# Shaping a nanobody against ParE

The target is the plasmid stabilization system protein ParE from Parabacteroides: MNNGYNIEWSDQATLDFEEIVQFLFNIWGETIVRKFVRSVDNELIRISTFPYAFPASSLKTGIRRCVLSKFNTIYYQVKDQTIYIVTIHDNRSNPELLKKKL

The starting binder is a nanobody of 119 residues: QVQLQESGGGLVQAGGSLRLSCAASGTLFEFFAMGWYRQAPGKQREWVAGIGVFGQTNYADFVKGRFTISRDNAKNTVFLQMNSLKPEDTAVYYCNRARSRSADTDEPWGKGTQVTVSS

Here is the predicted structure of the unmutated complex.
């Protein structure tokens, strides 16, 4: 069965992902980067399979959140048959930055 | 950092096809979004197509339905299959790391590969 959900990335989410990858590579090297990328891929599969199983965010109507780890959360929106990745947020950063990204 | 080598350009008649390749060297190729860009003489470099880390593709309106971007992470290579070529597709084609649809980046550019489409 094809769930039919496309994944689209905002410019912000693309930047967030690349910043995290660069940070992890600089500190921990390639092995940790590969683990992070695999975990993102796995959660994107889960989101595309069960788009409404993850909690809604109280910060903005229509936004849902998928906790990736204690450090990062994927914020996304479901629009028709498209899952729009809004940001991959650093859970330890200033909450006002998150509101600006949503 | 990533160094880039474009290839596969050439002279082709309108309606024809070409496949461009972009060989990347350096680390972490598979973890960056990549794009194809082009520059005709006297014009600014413009975005053509992009492919994300997880294989998601997007295209400029002027090439939708004619061009296909793909990537092979095992070979550190990005491809652009160009079908139904038109004379207005004549340009030097470049690949690069894509953070957005803008060609304005601090990342170094390769030499590009010339595509010439004759009438």
């Amino acid at each position: 069965m094809n769930n039919g959900y496309n994944i689209e990335w905002s410019d912000q989410a693309t930047l967030d992902f690349e910043e995290i990858v660069q940070f992890l590579f600089n500190i921990w090297g390639e092995t940790i980067v590969r683990k992070f990328v695999r975990s993102v891929d796995n959660e994107l599969i889960r989101i595309s399979t069960f788009p409404y199983a993850f909690p809604a965010s109280s910060l903005k109507t229509g936004i849902r959140r998928c906790v990736l780890s204690k450090f990062n959360t994927i914020y996304y929106q479901v629009k028709d048959q498209t899952i729009y990745i809004v940001t991959i947020h650093d859970n330890r950063s200033n909450p006002e930055l998150l509101k600006k990204k949503l | 950092q990533v160094q880039l080598q474009e290839s596969g350009g050439g002279l082709v008649q309108a309606g024809g096809s070409l496949r461009l390749s972009c060989a990347a060297s350096g680390t972490l190729f598979e973890f960056f979004a990549m794009g194809w860009y082009r520059q005709a003489p006297g014009k600014q470099r413009e975005w053509v197509a992009g492919i994300g880390v997880f294989g998601q593709t997007n295209y400029a309106d002027f090439v939708k339905g004619r061009f296909t971007i793909s990537r092979d992470n095992a070979k550190n290579t990005v491809f652009l299959q160009m079908n139904s070529l038109k004379p207005e597709d004549t340009a030097v084609y470049y690949c690069n790391r894509a953070r957005s649809r803008s060609a304005d980046t601090d990342e170094p550019w390769g030499k590009g590969t010339q595509v010439t489409v004759s009438s």

Every structure and binding effect described here is predicted by computation rather than measured. Residues are numbered sequentially along each chain, not by an antibody scheme.

The site combines a helical face of the target with a strand carrying W9. Target residues W9, F17, V21, F25, V33 and V37 offer hydrophobic surface, with charged E18, R34 and D41 alongside. At the start, the binder's CDR1 loop rests L28 and F31 on the helices, CDR2 sets V53 and F54 against target F17, and CDR3 pairs R97 and R99 with target E18. This starting binder is our first lead.

## Design 1

Q: Is the F54K+S100L variant predicted to bind the target more strongly?

A: No, it appears to bind far more weakly. Binder F54 lies against target W9, F17, V37, V40, D41 and L44, while S100 in CDR3 only grazes target D11. The variant cannot be placed reliably, so its contacts are unknown. Putting a charge on a mostly hydrophobic patch is a plausible cost, but the two substitutions cannot be separated.

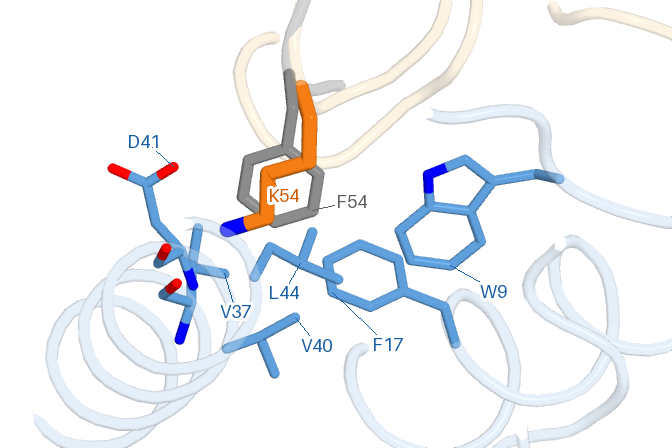
F54K is laid onto the earlier pose near target W9, F17, V37 and D41, with the old side chain gray, the new one orange and target residues blue. The close-ups each come from a single predicted structure, whose polar contacts are dashed; the discussion ignores those that don't recur across predictions.

## Design 2

Q: Would ordering L28M+F32H be expected to give us a better binder?

A: No, the prediction is a roughly equivalent binder, so the lead stays. Methionine at binder position 28 leans on target F25 as leucine does. At binder position 32, histidine trades packing against target E18 for a hydrogen bond to it. Both residues keep their partners, which may be why little changes.

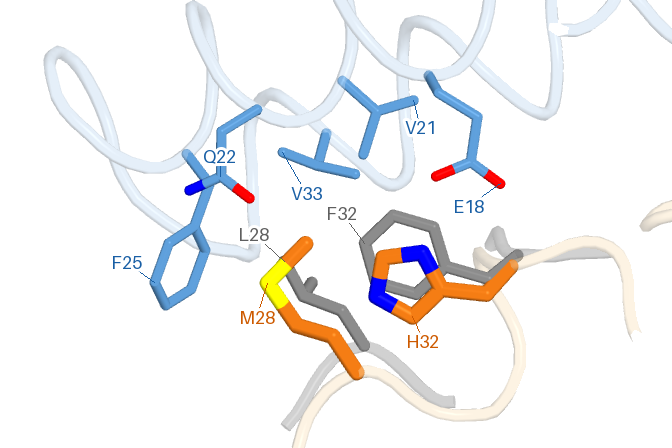
L28M+F32H is shown with target E18, V21, Q22, F25 and V33.

## Design 3

Q: Does the V53F variant outperform the current lead in modelled binding?

A: Yes, it outperforms, and V53F is carried forward. Valine at this CDR2 position reaches only target F17, whereas phenylalanine also meets W9, T14 and E18. Elsewhere, binder L28 gains target V21 and Q22, and binder Q56 stops packing against target W9. The larger ring probably fills space beside the target's two aromatics that valine leaves empty.

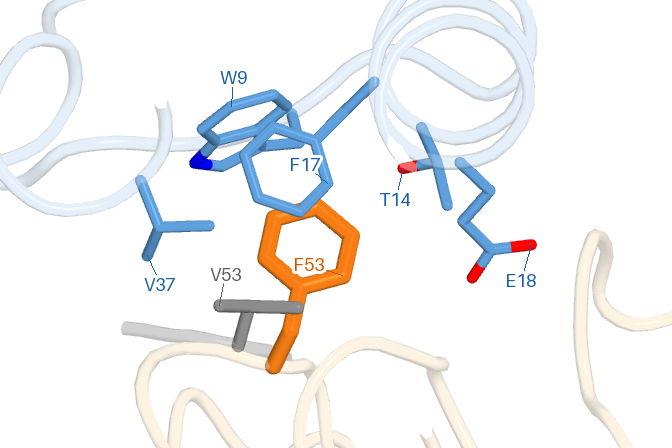
V53F is shown among target W9, T14, F17, E18 and V37.

## Design 4

Q: Does F31V+F54Y favor binding or disfavor it?

A: It is predicted to disfavor it. Valine at binder position 31 keeps target V21 and V33 but loses R34 and V37. Tyrosine at binder position 54 adds a hydrogen bond to target D41, yet also lets go of V37. Reduced hydrophobic coverage may outweigh the new bond, though neither substitution can be blamed alone.

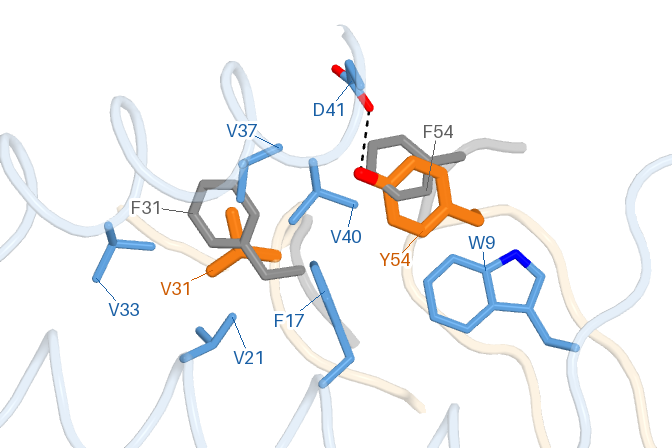
F31V+F54Y appears with target residues including V21, V33, V37 and D41.

## Design 5

Q: Can anyone tell me whether L28I loses or gains affinity relative to the current lead?

A: Neither gain nor loss is predicted, and leucine stays. Binder L28 touches target V21, Q22 and F25, while isoleucine holds only F25. This suggests that the other two contacts contribute little.

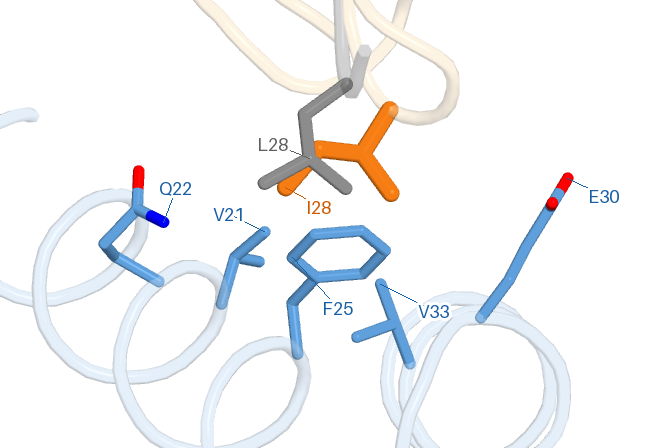
L28I is shown beside target V21, Q22, F25, E30 and V33.

## Design 6

Q: Does binding rise after G52N+F54P?

A: Yes, predicted binding rises, and both substitutions join V53F in the current lead. Binder G52 has no lasting contact, and asparagine just brushes target W9 and T14. Proline gives up the broad patch under binder F54, keeping only target W9. Meanwhile, binder F31 gains target F17, binder F53 gains target V37, and binder Q56 gains target E8. Some contacts go, including the salt bridge from binder R99 to target E18.

The contacts alone do not explain the gain. Proline restricts the backbone, so the pair may shape CDR2 in a way that seats its neighbors better.

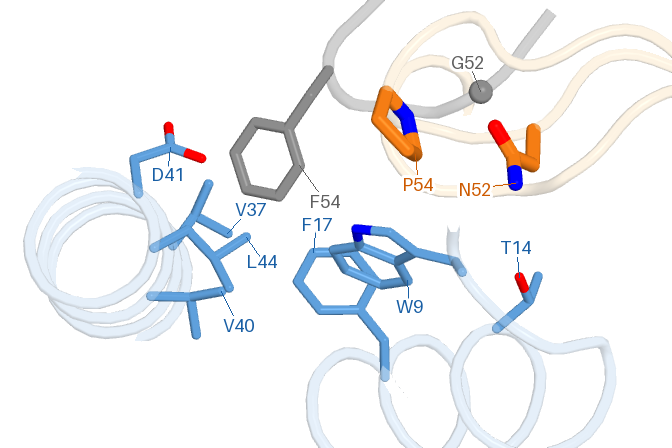
G52N+F54P appears with target residues including W9, T14, F17 and V37.

## Design 7

Q: Is the F53S variant predicted to bind more strongly than the current lead?

A: No, it appears to bind more weakly. Binder F53 now sits against target W9, F17 and V37, and serine makes no persistent contact. A short polar side chain presumably leaves this hydrophobic surface uncovered.

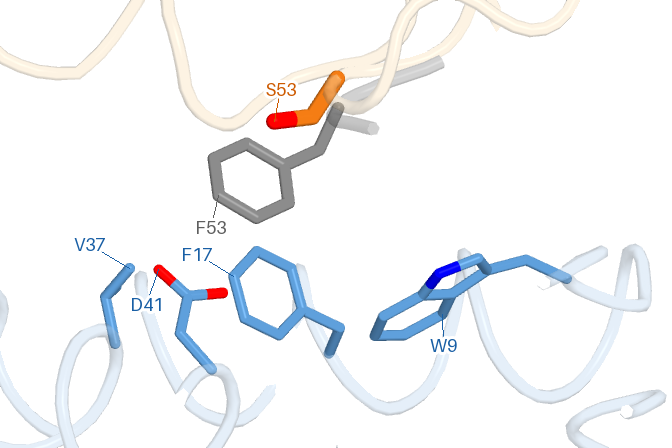
F53S is shown with target W9, F17, V37 and D41.

## Design 8

Q: If we order F53E+R101K, should we expect a better binder than we have now?

A: No, we should expect a far worse one. Binder F53 gives up the ring that covers target W9, F17 and V37, whereas binder R101 only skims target D11 to begin with. No dependable bound arrangement emerges. Glutamate is the likelier culprit, since it would face hydrophobic residues near acidic target D41, but it is not tested alone.

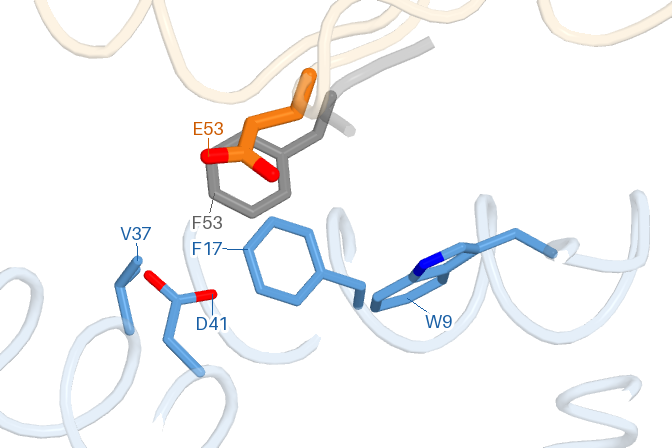
F53E is shown near target W9, F17, V37 and D41.

## Design 9

Q: Does A33V+F53K outperform the current lead at binding?

A: No, it is predicted to underperform by a wide margin. Valine at binder position 33 keeps alanine's backbone hydrogen bond to target E18 and adds packing there. Lysine at binder position 53 still lies along target W9 and F17, loses V37 and forms a salt bridge with D41. That bridge may not repay the cost of stripping water from a charge and losing the ring, although valine could share the blame.

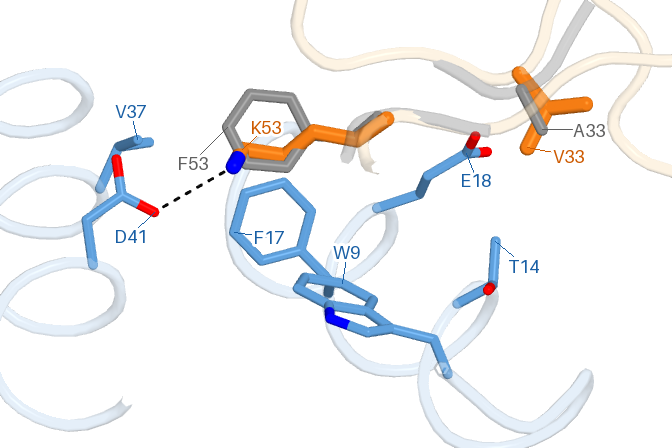
A33V+F53K appears with target W9, T14, F17, E18, V37 and D41.

## Design 10

Q: With CDR2 now altered, does L28I favor binding or disfavor it?

A: Neither, the prediction suggests, and the lead is unchanged. Isoleucine again keeps target F25 and drops V21 and Q22. Target R34 gains a backbone hydrogen bond from binder T27 and packing from binder F31, with no evident net benefit.

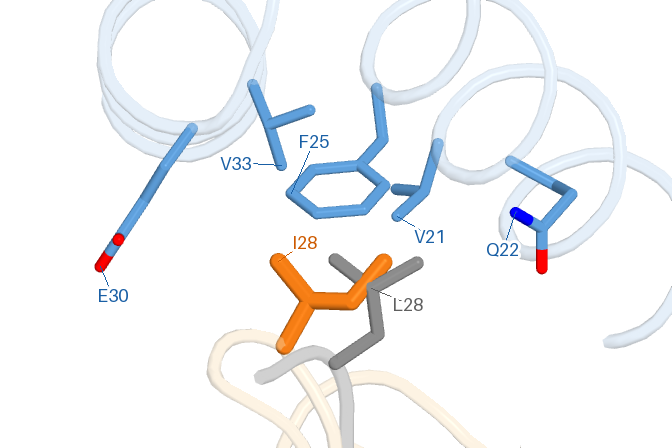
L28I is drawn with target V21, Q22, F25, E30 and V33.

## Design 11

Q: Could you tell me whether F32Y+N52H loses or gains affinity against the current lead?

A: It loses predicted affinity. Binder Y32 keeps the packing against target E18 and adds a hydrogen bond to target Q22. Binder H52 turns a glancing contact with target T14 into another hydrogen bond. However, among other shifts, binder F31 loses target F17 and binder P54 loses target W9. Hydrogen bonds must compete with water, and these may not compensate for the disturbed packing.

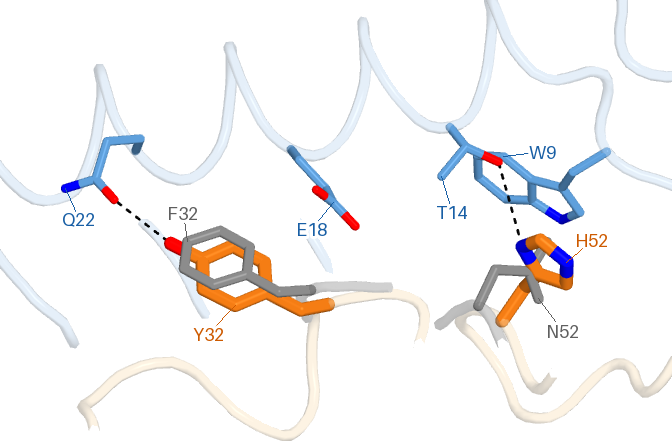
F32Y+N52H is shown with target W9, T14, E18 and Q22.

## Design 12

Q: Can we expect binding to rise after N52F+R97P?

A: No, computed binding falls steeply. Phenylalanine at binder position 52 settles against target T14, which asparagine only brushes. In CDR3, proline removes the salt bridge from binder R97 to target E18 and makes no stable contact itself. It might also distort the base of that loop, but the pair leaves the cause open.

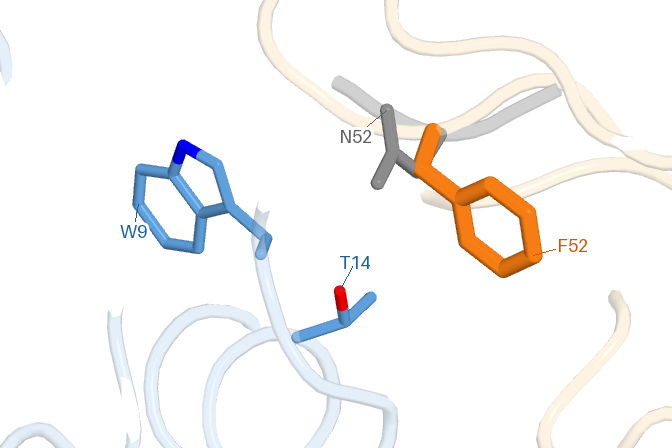
N52F is shown beside target W9 and T14.

## Design 13

Q: Is the L28F variant predicted to hold the target more tightly?

A: No, it appears to bind much more weakly. The ring keeps target F25 but exchanges target V21 and Q22 for E30 and V33, and binder F53 loses target V37. Since methionine and isoleucine are tolerated here, a rigid ring may be too bulky, nudging the binder out of its best fit.

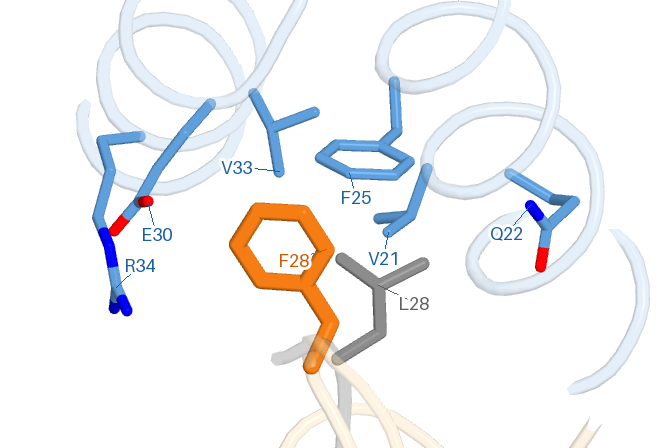
L28F is shown among target V21, Q22, F25, E30, V33 and R34.

## Design 14

Q: Would ordering A33G give us a better binder than the current lead?

A: No, the prediction is a worse binder. Glycine preserves the backbone hydrogen bond to target E18, so the local contact does not explain the loss. Further away, binder L28 changes partners and binder F53 loses target V37. Glycine's flexibility may loosen CDR1.

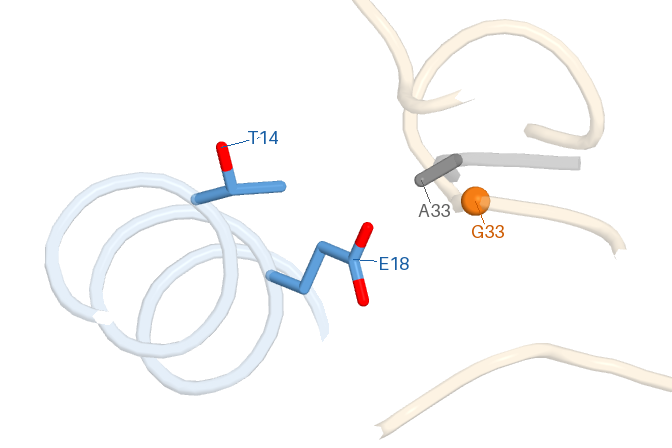
A33G is shown next to target T14 and E18.

## Design 15

Q: Does the Q56N variant outperform the current lead?

A: No, it underperforms in modelled binding. Binder Q56 in CDR2 rests on target E8 and hydrogen bonds to the backbone of target W9, whereas asparagine hardly reaches W9. Binder F53 also loses target V37. The amide is the same, but with one carbon fewer it probably falls short of the strand.

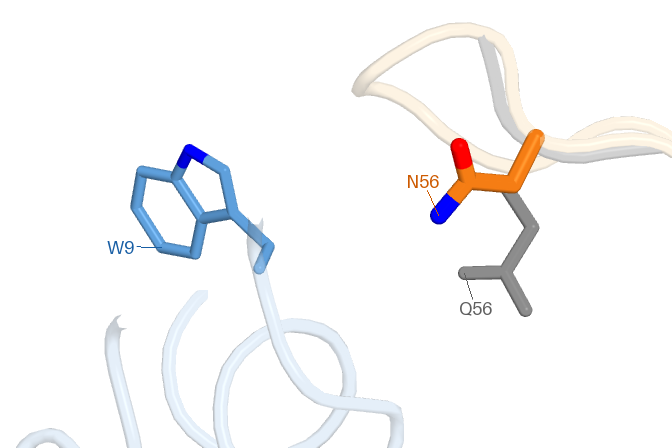
Q56N is shown beside target W9, with the old binder laid onto the new pose.

## Design 16

Q: Does L28I+A33T favor binding or disfavor it?

A: It is predicted to favor it, and both substitutions enter the current lead. Binder I28 keeps target F25 and trades V21 and Q22 for V33. Binder T33 retains the backbone hydrogen bond to target E18 and adds one from its hydroxyl. Binder T27 and F31 pick up target R34, while binder R97 loses its salt bridge to target E18.

L28I alone is neutral on the same lead in design 10, which points to A33T, by itself or together with isoleucine. A small hydrogen bond donor seems well suited to the target's carboxylate.

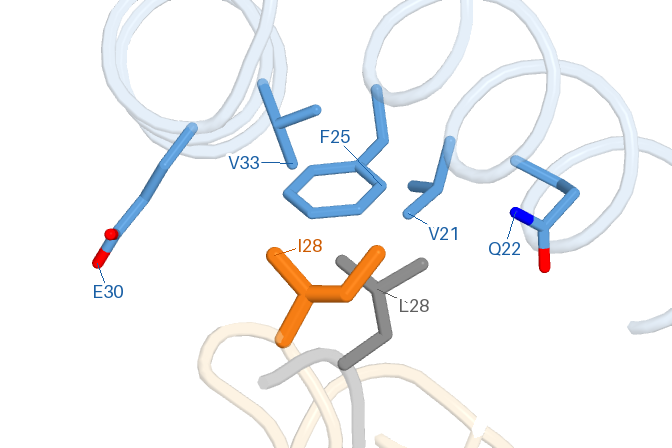
L28I appears with target V21, Q22, F25, E30 and V33.

## Design 17

Q: Who can tell me whether F31H loses or gains affinity relative to the current lead?

A: It loses a great deal of predicted affinity. Binder F31 spans target F17, V21, V33, R34 and V37, and histidine keeps only V21 and V37. Target R34 also loses its hydrogen bond with binder T27 and its salt bridge with binder E30. The smaller, more polar ring probably fits this hydrophobic surface poorly and unsettles the surrounding loop.

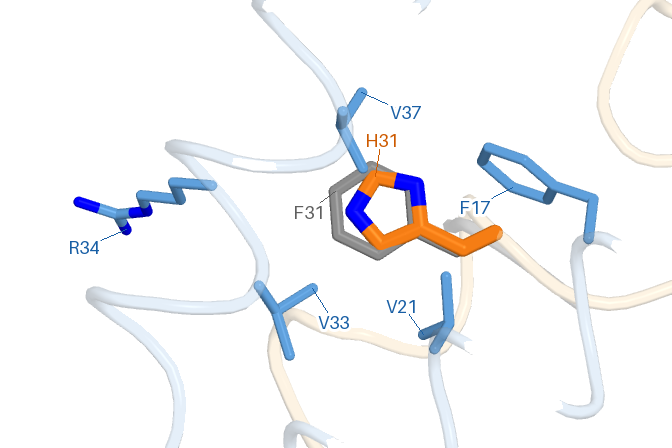
F31H is shown among target F17, V21, V33, R34 and V37.

## The resulting binder

The best design overall carries L28I+A33T+G52N+V53F+F54P: QVQLQESGGGLVQAGGSLRLSCAASGTIFEFFTMGWYRQAPGKQREWVAGINFPGQTNYADFVKGRFTISRDNAKNTVFLQMNSLKPEDTAVYYCNRARSRSADTDEPWGKGTQVTVSS

It is predicted to bind far better than the starting nanobody, with moderate confidence in the modelled interface.

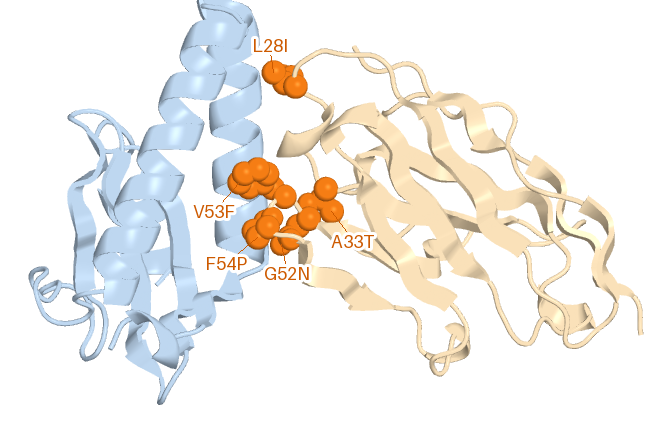
The whole final complex shows the target in pale blue and the binder in pale orange, with side chains that differ from the start as orange spheres.

## What this target wants

The predictions favor two phenylalanine anchors on the binder: F31 against target F17, V21, V33, R34 and V37, and F53 against target W9, F17 and V37. Around them, they favor polar side chains with the reach to meet a partner, namely binder T33 for target E18 and binder Q56 for the backbone of target W9. The final model also pairs binder E30 with target R34, and binder R97 with target Q22.

Binder position 28 accepts a medium, nonaromatic hydrophobic side chain against target F25. Binder N52 and P54 are favored as a pair, ending up against target T14 and W9 respectively, though their separate contributions are unknown.

On the binder, the predictions argue against histidine at 31, a small or charged residue at 53, phenylalanine at 28, glycine at 33 and a shorter amide at 56. The evidence against charges at 53, like that against lysine at 54 and proline at 97, comes only from paired substitutions. Overall, they favor adding polar contacts only where the hydrophobic anchors stay seated.